# Tuning a minibinder against a barstar family protein

The target was a barstar family protein from Plantactinospora, or possibly one domain of it.

Target sequence: MPEDDRLPRWLGVTTVAALTTDATVLDGAACRTRAGLYAEWARVLHFPDHFGHNWDAFADSLRDTLPVTGTTLVLSDAGQLLVDEAPAQLGTLLAILDEVAAADPSFRVVLQTAPVGAADLVRRLSRGSRSPSSGPG

Starting binder sequence: GKVYVSIPDNTEGRNLRLTLVKAEMKDGKITKAAFELEMYNDDGDAVSRTFTTVDVKAGKTTTHEITYWYYDEEDDEVKERTATVEVRLDN

A model of the two together, with the target as the first chain:
């Protein structure tokens, strides 16, 4: 992962309506838990019916269903993203998306949130992009 | 088309870049523009990336305030700042 204060090149935040032409919109309010996230992303991105609800299957399904290039994801109400999960789960999501971005230089994720939630979201993104392991151990 | 921007000199340690992402047309004239506002640390890494959509007038300078957030590692705190920008989009 990059330095503690660095953001991935594909990730940004907004508190206003984004131009969503050609963007895929995901409902962050549906993604408070892993279960909700799997269901919402499977619904919007058309994951196969046999999609197993776990991170490995999620990563595989993303790889299989996203276009080769040009994907922009907009998460509405992103202040709620995985707020009912341990912080490491957001880190896992970001790592999976980082692999998607490695294969597509044009890949972008825009996290839309209300202004009152923006600082908390940005803090969670910084902690979520940090390695959970540190030092010997 | 060309994008002209004017951002006031920032406080020490903050470098801002404004990049046009997309423009919308109405009746053949640009009316809205989406911008990416980035802040870089001294190592040249982006530490803030905010997307915003603003109303513009084709060929004219418009002024906007863009709020952005970054994690300040030294203070272990998220900072909220506002950049005043002037933009003009020429065809």
């Amino acid at each position: 992962m990059p330095e503690d204060d660095r953001l991935p090149r594909w990730l940004g935040v907004t508190t206003v309506a984004a131009l969503t032409t050609d963007a895929t919109v995901l409902d962050g309010a549906a993604c408070r838990t892993r279960a909700g996230l799997y269901a919402e992303w499977a619904r919007v991105l058309h994951f196969p019916d046999h999609f197993g609800h776990n991170w490995d299957a999620f990563a595989d399904s993303l790889r299989d269903t996203l276009p080769v290039t040009g994907t922009t994801l907009v998460l509405s109400d992103a202040g709620q993203l995985l707020v009912d999960e341990a912080p490491a789960q957001l880190g896992t999501l970001l790592a999976i998306l980082d692999e998607v971005a490695a294969a597509d230089p044009s890949f972008r994720v825009v996290l839309q949130t209300a202004p009152v939630g923006a600082a908390d979201l940005v803090r969670r993104l910084s902690r979520g992009s940090r390695s959970p392991s540190s030092g010997p151990g | 088309g060309k994008v002209y921007v004017s951002i006031p000199d920032n406080t020490e340690g903050r470098n801002l870049r404004l990049t046009l992402v997309k423009a919308e047309m109405k009746d053949g004239k640009i009316t809205k523009a989406a911008f990416e506002l980035e802040m870089y640390n001294d190592d040249g890494d982006a530490v803030s990336r905010t997307f915003t959509t603003v109303d513009v007038k084709a060929g004219k300078t418009t002024t906007h305030e863009i709020t952005y957030w970054y994690y300040d590692e030294e203070d272990d705190e998220v900072k909220e700042r506002t950049a005043t920008v002037e933009v003009r989009l020429d065809n």

All structures and binding changes described here were computed predictions, not lab measurements.

## Round 1: R49V and V78F

The predicted effect of R49V with V78F was much weaker binding. In the starting design, which served as the first baseline, binder Arg49 hydrogen-bonded to the backbone of target Pro8 and Leu11, while binder Val78 rested against a target helix. Valine cannot form those side-chain bonds, and phenylalanine may have crowded the helix. The variant could not be placed reliably on the target, so neither explanation could be checked.

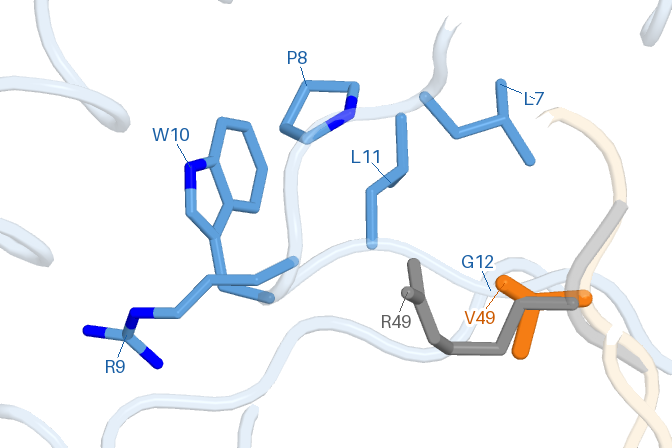
R49V overlaid on the baseline pose beside target Leu7 through Gly12, with the old side chain in gray, the new one in orange and target residues in blue. Here and below, any dashes link polar atoms that lie close in one sampled model; a bond that most other predictions lack is treated as absent in the text.

## Round 2: K22R and F51W

With K22R and F51W, the binder's predicted hold loosened sharply. Binder Phe51 had lain against target Gly12 and Val110 and paired its backbone with target Val13. Tryptophan touched more of the target but lost that pairing, perhaps because its larger ring displaced the strand. Binder Arg22 stayed against target Leu19 but lacked lysine's hydrogen bond to the backbone of target Thr21. Either loss could have mattered.

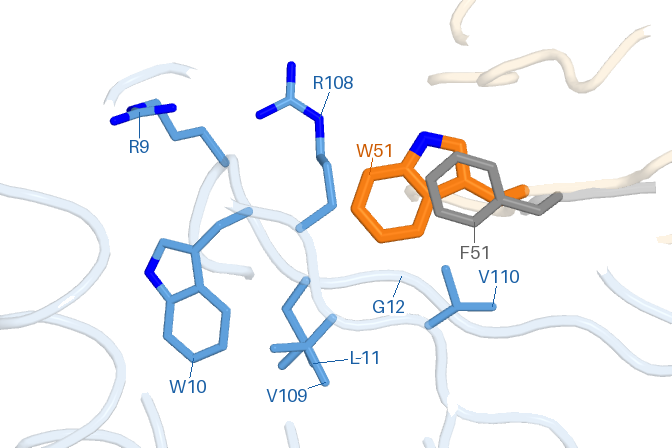
F51W with target Arg9 through Gly12 and Arg108 through Val110.

## Round 3: E24T and V78D

E24T with V78D was predicted to impair binding severely. Binder Glu24 had touched target Leu19, and binder Val78 had sat against target Ala119, Val122 and Arg123. Pressing a charged aspartate onto that partly nonpolar surface was a plausible cost, but no dependable complex emerged and the two effects could not be separated.

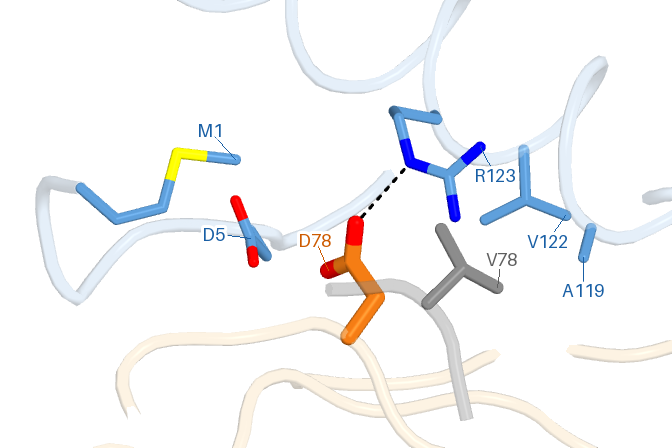
V78D with target Ala119, Val122 and Arg123.

## Round 4: A34M and R49W

The expected result of A34M with R49W was weaker binding. Binder Met34 touched target Leu19, just as alanine had. Binder Trp49, however, kept only the contact with target Arg9 and lost the hydrogen bonds to target Pro8, Leu11 and Val13. A new salt bridge from binder Glu38 to target Arg9 apparently did not offset this and other losses, including the bridge from binder Asp76 to target Arg123.

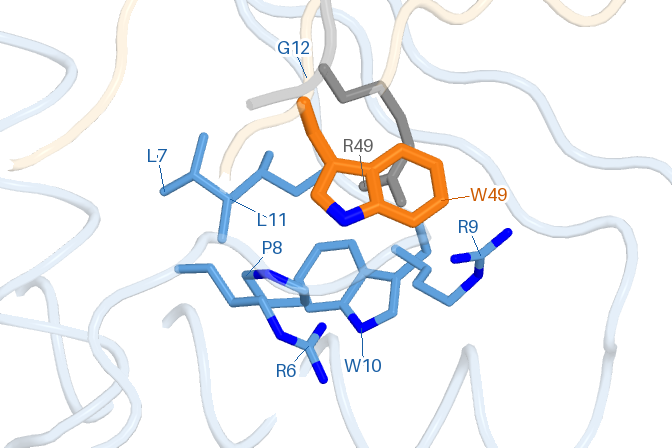
R49W with target Arg6 through Gly12.

## Round 5: R49F

With R49F alone, the modelled grip became far looser, and the binder had no trustworthy position on the target. This isolated binder Arg49 as important. Arginine ends in hydrogen-bond donors well suited to the backbone carbonyls of a target loop, and phenylalanine's bulk was presumably no replacement for them.

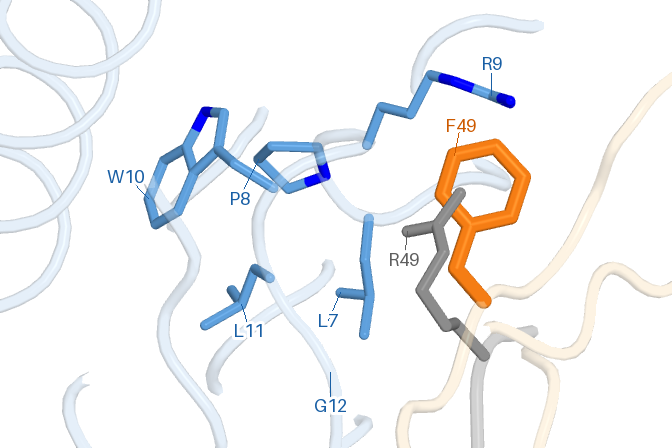
R49F with target Leu7 through Gly12.

## Round 6: S48E and R49I

S48E with R49I was expected to damage binding badly. Binder Ser48 had only grazed target Leu7, and the new complex was too uncertain to interpret. Isoleucine's inability to replace the side-chain hydrogen bonds of binder Arg49 was the likelier cause, though the added glutamate may have contributed.

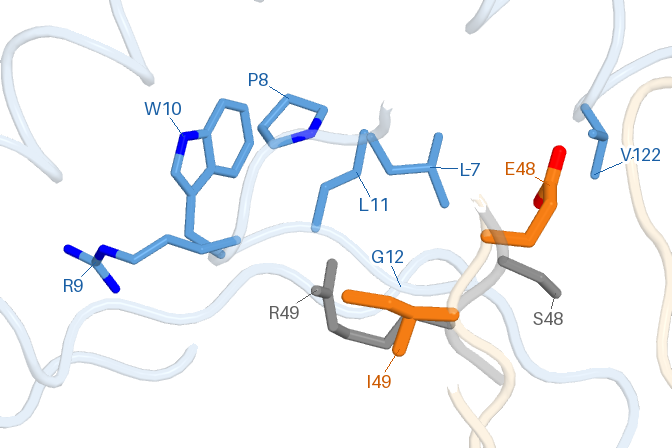
R49I and S48E overlaid on the baseline pose, with target Leu7 through Gly12 and Val122.

## Round 7: K22A and D45L

The computed consequence of K22A with D45L was weaker binding. Shortening binder Lys22 removed its contacts with target Leu19 and Thr21. Binder Asp45 had formed a salt bridge with target Arg6, whereas the uncharged leucine merely brushed target Asp4 and Arg6. Neighbouring binder Ala46 and Val47 lost contacts too. The starting design remained the baseline.

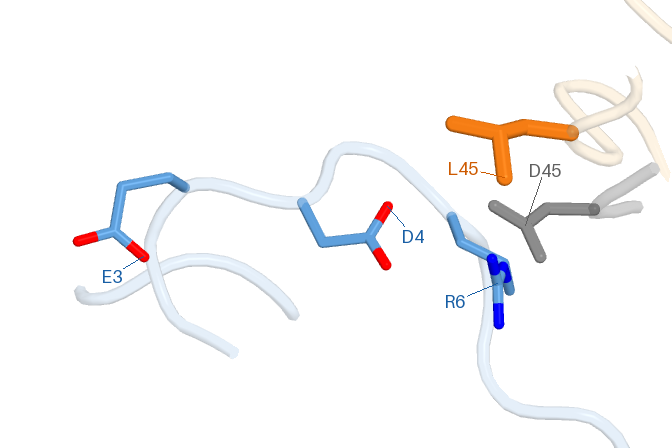
D45L with target Glu3, Asp4 and Arg6.

## Round 8: F51Y

With F51Y, the predicted hold tightened. Binder Tyr51 preserved phenylalanine's packing against target Gly12 and Val110, along with its backbone's hydrogen bonds to target Val13 and Thr14. Tyrosine adds a polar hydroxyl to the same ring, but the unchanged contacts did not explain the gain. F51Y entered the baseline.

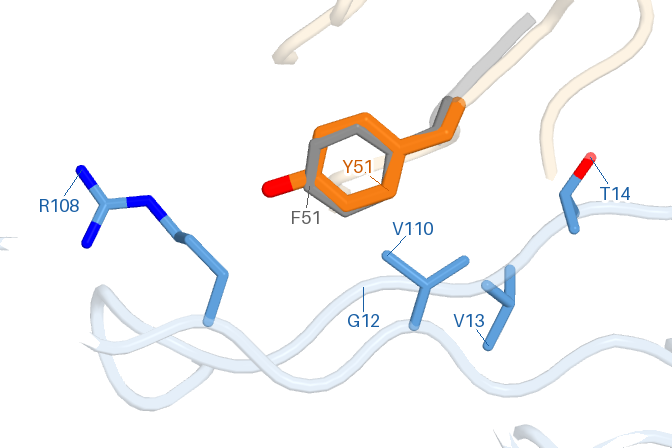
F51Y with target Gly12, Val13, Thr14, Arg108 and Val110.

## Round 9: Y51M and D76F

Y51M with D76F was predicted to impair binding greatly. Binder Met51 retained tyrosine's contacts and also reached target Leu19, while binder Lys22 and Glu24 lost their packing there. Binder Phe76 gave up aspartate's salt bridge to target Arg123 and found no stable partner. A flexible methionine may have supported this patch less well than a ring, but the pair left the cause open.

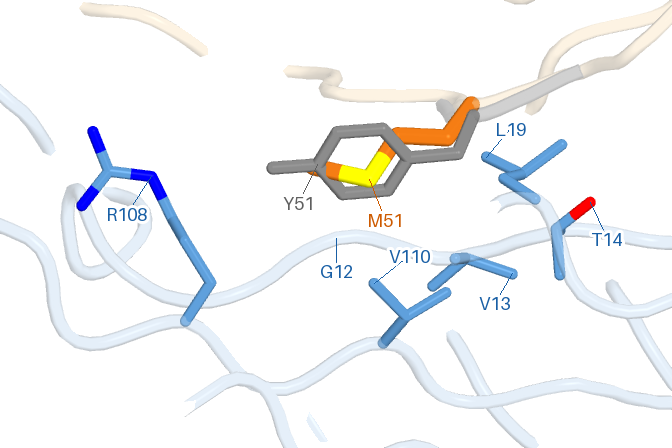
Y51M with target Gly12, Val13, Thr14, Leu19 and Val110.

## Round 10: D76S

D76S left predicted binding neither stronger nor weaker, and it was not kept. Serine also gave up the salt bridge to target Arg123, which therefore looked dispensable. This suggested that the previous round's drop came from the binder's Met51 or its bulky Phe76, more than from the missing charge.

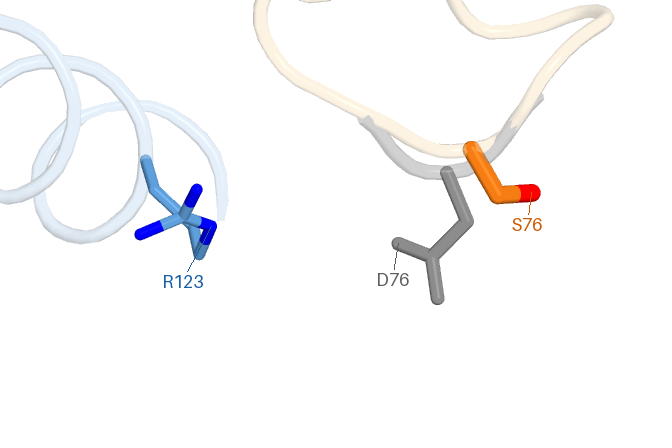
D76S with target Arg123.

## Round 11: E24K and R49L

With E24K and R49L, the computed hold slackened drastically, leaving no reliable bound arrangement. E24K reversed a binder charge beside target Leu19, with unknown effect. R49L again removed the side chain that hydrogen-bonded to the target's loop, which may have been enough to cause the drop.

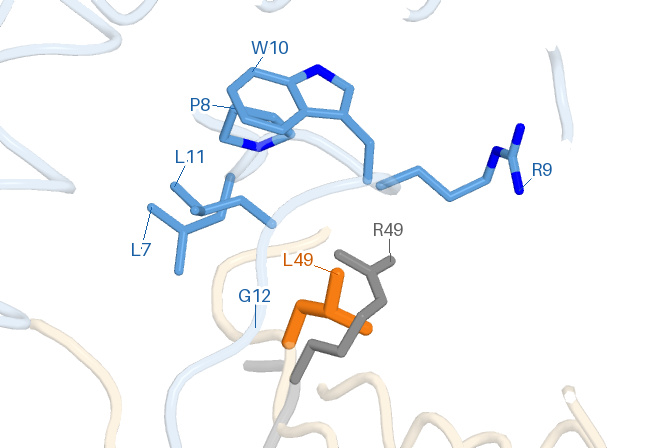
R49L with target Leu7 through Gly12.

## Round 12: E24Q and T53V

E24Q with T53V was predicted to improve binding. Binder Thr53 had hydrogen-bonded to the backbone of target Ala17 and touched target Leu19. Valine, similar in shape but nonpolar, settled against target Val16 instead. Binder Gln24 shed glutamate's charge and its steady contact with target Leu19. Less polarity may have suited this greasy loop, though neither substitution was tested alone. Both joined the baseline.

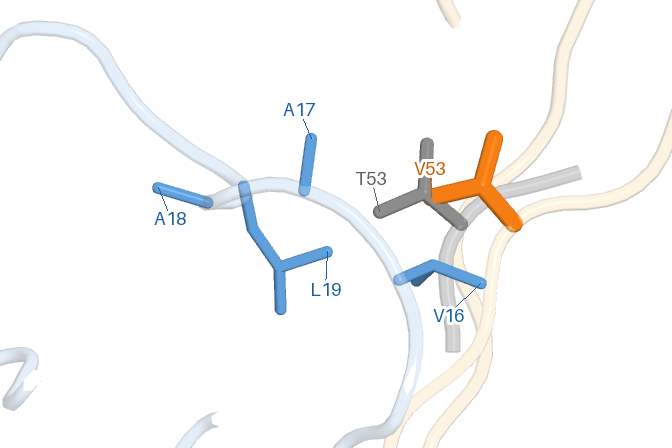
T53V with target Val16 through Leu19.

## Round 13: A23T and Y71I

The expected effect of A23T with Y71I was stronger binding. Binder Tyr71 had touched target Asp4, Asp5, Arg123 and Ser126. The smaller isoleucine kept the last of these and met target Arg6 and Leu7, the latter a natural hydrophobic partner. Binder Thr23 only skimmed target Leu19.

Elsewhere, binder Lys32 reached target Leu19, binder Glu36 formed a salt bridge with target Arg108, and binder Ala46 switched its backbone pairing from target Leu7 to Arg6. The gain may have reflected this broader resettling. Both substitutions were carried forward.

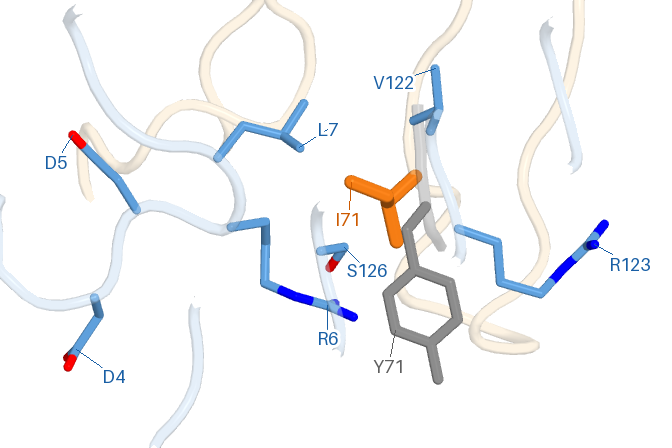
Y71I with target Asp4 through Leu7, Arg123 and Ser126.

## Round 14: A46T and E77D

With A46T and E77D, the predicted grip loosened greatly. Binder Ala46 had nestled against target Asp5, its backbone hydrogen-bonded to that residue and to target Arg6. Threonine made only glancing contact, and binder Arg49 lost its salt bridge to target Asp5 and its packing against target Leu7 and Pro8. Binder Asp77 gained a salt bridge to target Arg123, which glutamate had scarcely reached, but this did not rescue the pair.

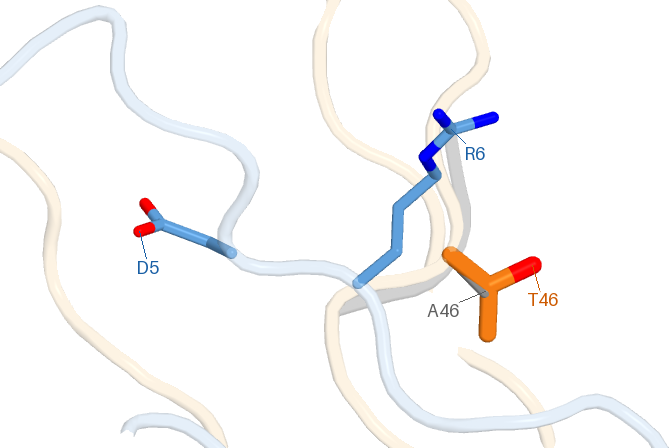
A46T with target Asp5 and Arg6.

## Round 15: E12P and A46T

E12P with A46T was expected to impair binding. Binder position 12 had no lasting target contact as either glutamate or proline. This time binder Thr46 kept alanine's contacts and added a hydrogen bond to target Asp5. Binder Arg49 traded packing against target Leu11 for a hydrogen bond to the backbone of target Arg9. These shifts did not clearly explain the decline.

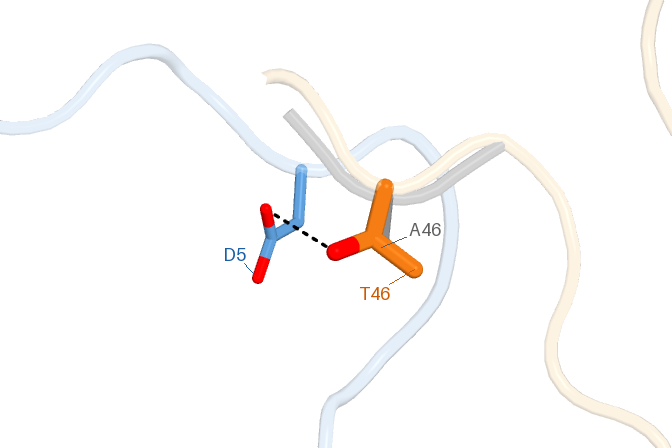
A46T with target Asp5.

## Round 16: A46T

The predicted result of A46T alone was much weaker binding. Binder Thr46 again added a hydrogen bond to target Asp5, while binder Arg49 lost packing against target Leu7 and Pro8. Every variant carrying this threonine cost the arginine some packing, so the branched side chain may have disturbed how the target loop lay against it.

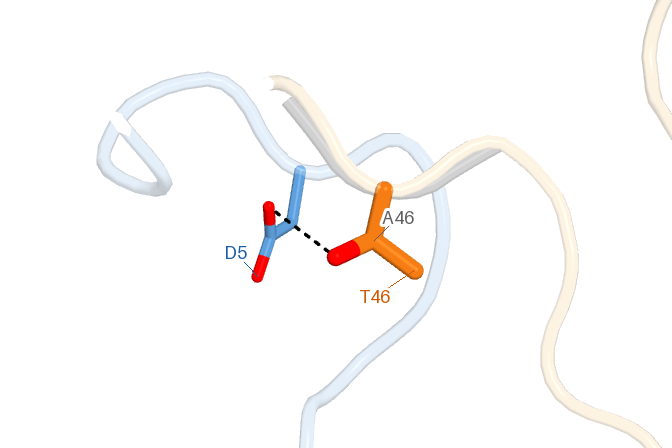
A46T beside target Asp5.

## Round 17: E77D

With E77D alone, the modelled hold was essentially unchanged, and the baseline stood. Binder Asp77 again formed a salt bridge with target Arg123, but such pairs often add little where water competes for the charges. This pointed to A46T as the main liability in round 14.

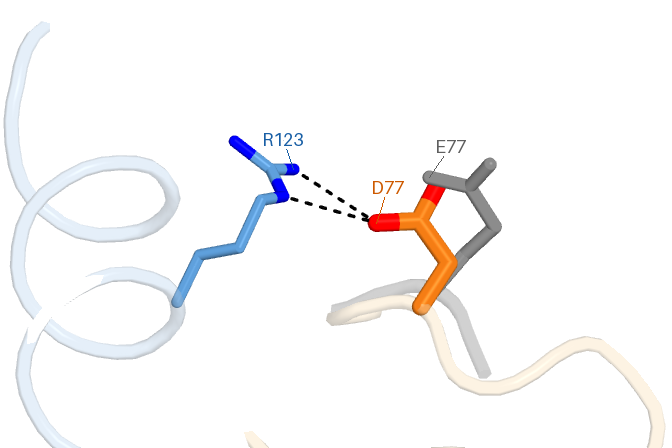
E77D with target Arg123.

## The resulting design

The best design came from round 13 and carried A23T, E24Q, F51Y, T53V and Y71I. It was predicted to bind far better than the start, with a confidently modelled interface.

Final binder sequence: GKVYVSIPDNTEGRNLRLTLVKTQMKDGKITKAAFELEMYNDDGDAVSRTYTVVDVKAGKTTTHEITYWYIDEEDDEVKERTATVEVRLDN

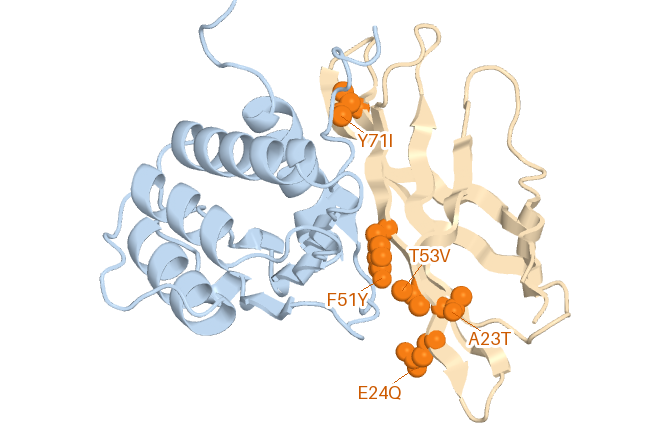
The final complex, with the target in pale blue, the binder in pale orange and side chains that differ from the start as orange spheres.

## What this target wants from a binder

The predictions favored a binder strand paired with the backbone of target Val13, carrying arginine at position 49 to hydrogen-bond to the adjacent target loop and tyrosine at 51 to cover target Gly12 and Val110. In the final model, that tyrosine also hydrogen-bonded to the backbone of target Leu19.

Around this core, they favored a small alanine at binder position 46 and compact nonpolar side chains at 53, 71 and 78, facing target Val16, Leu7 and Val122 respectively. Binder Lys22, Gln24, Lys32 and Ala34 gathered around target Leu19. Of these surrounding positions, only 46 was tested alone, so the other preferences were less certain.

The predictions argued against replacing binder Arg49 with a hydrophobic residue or putting threonine at 46 and, more tentatively, against tryptophan or methionine at 51 and phenylalanine or aspartate at 78. Adding or removing a salt bridge to target Arg123 made little predicted difference.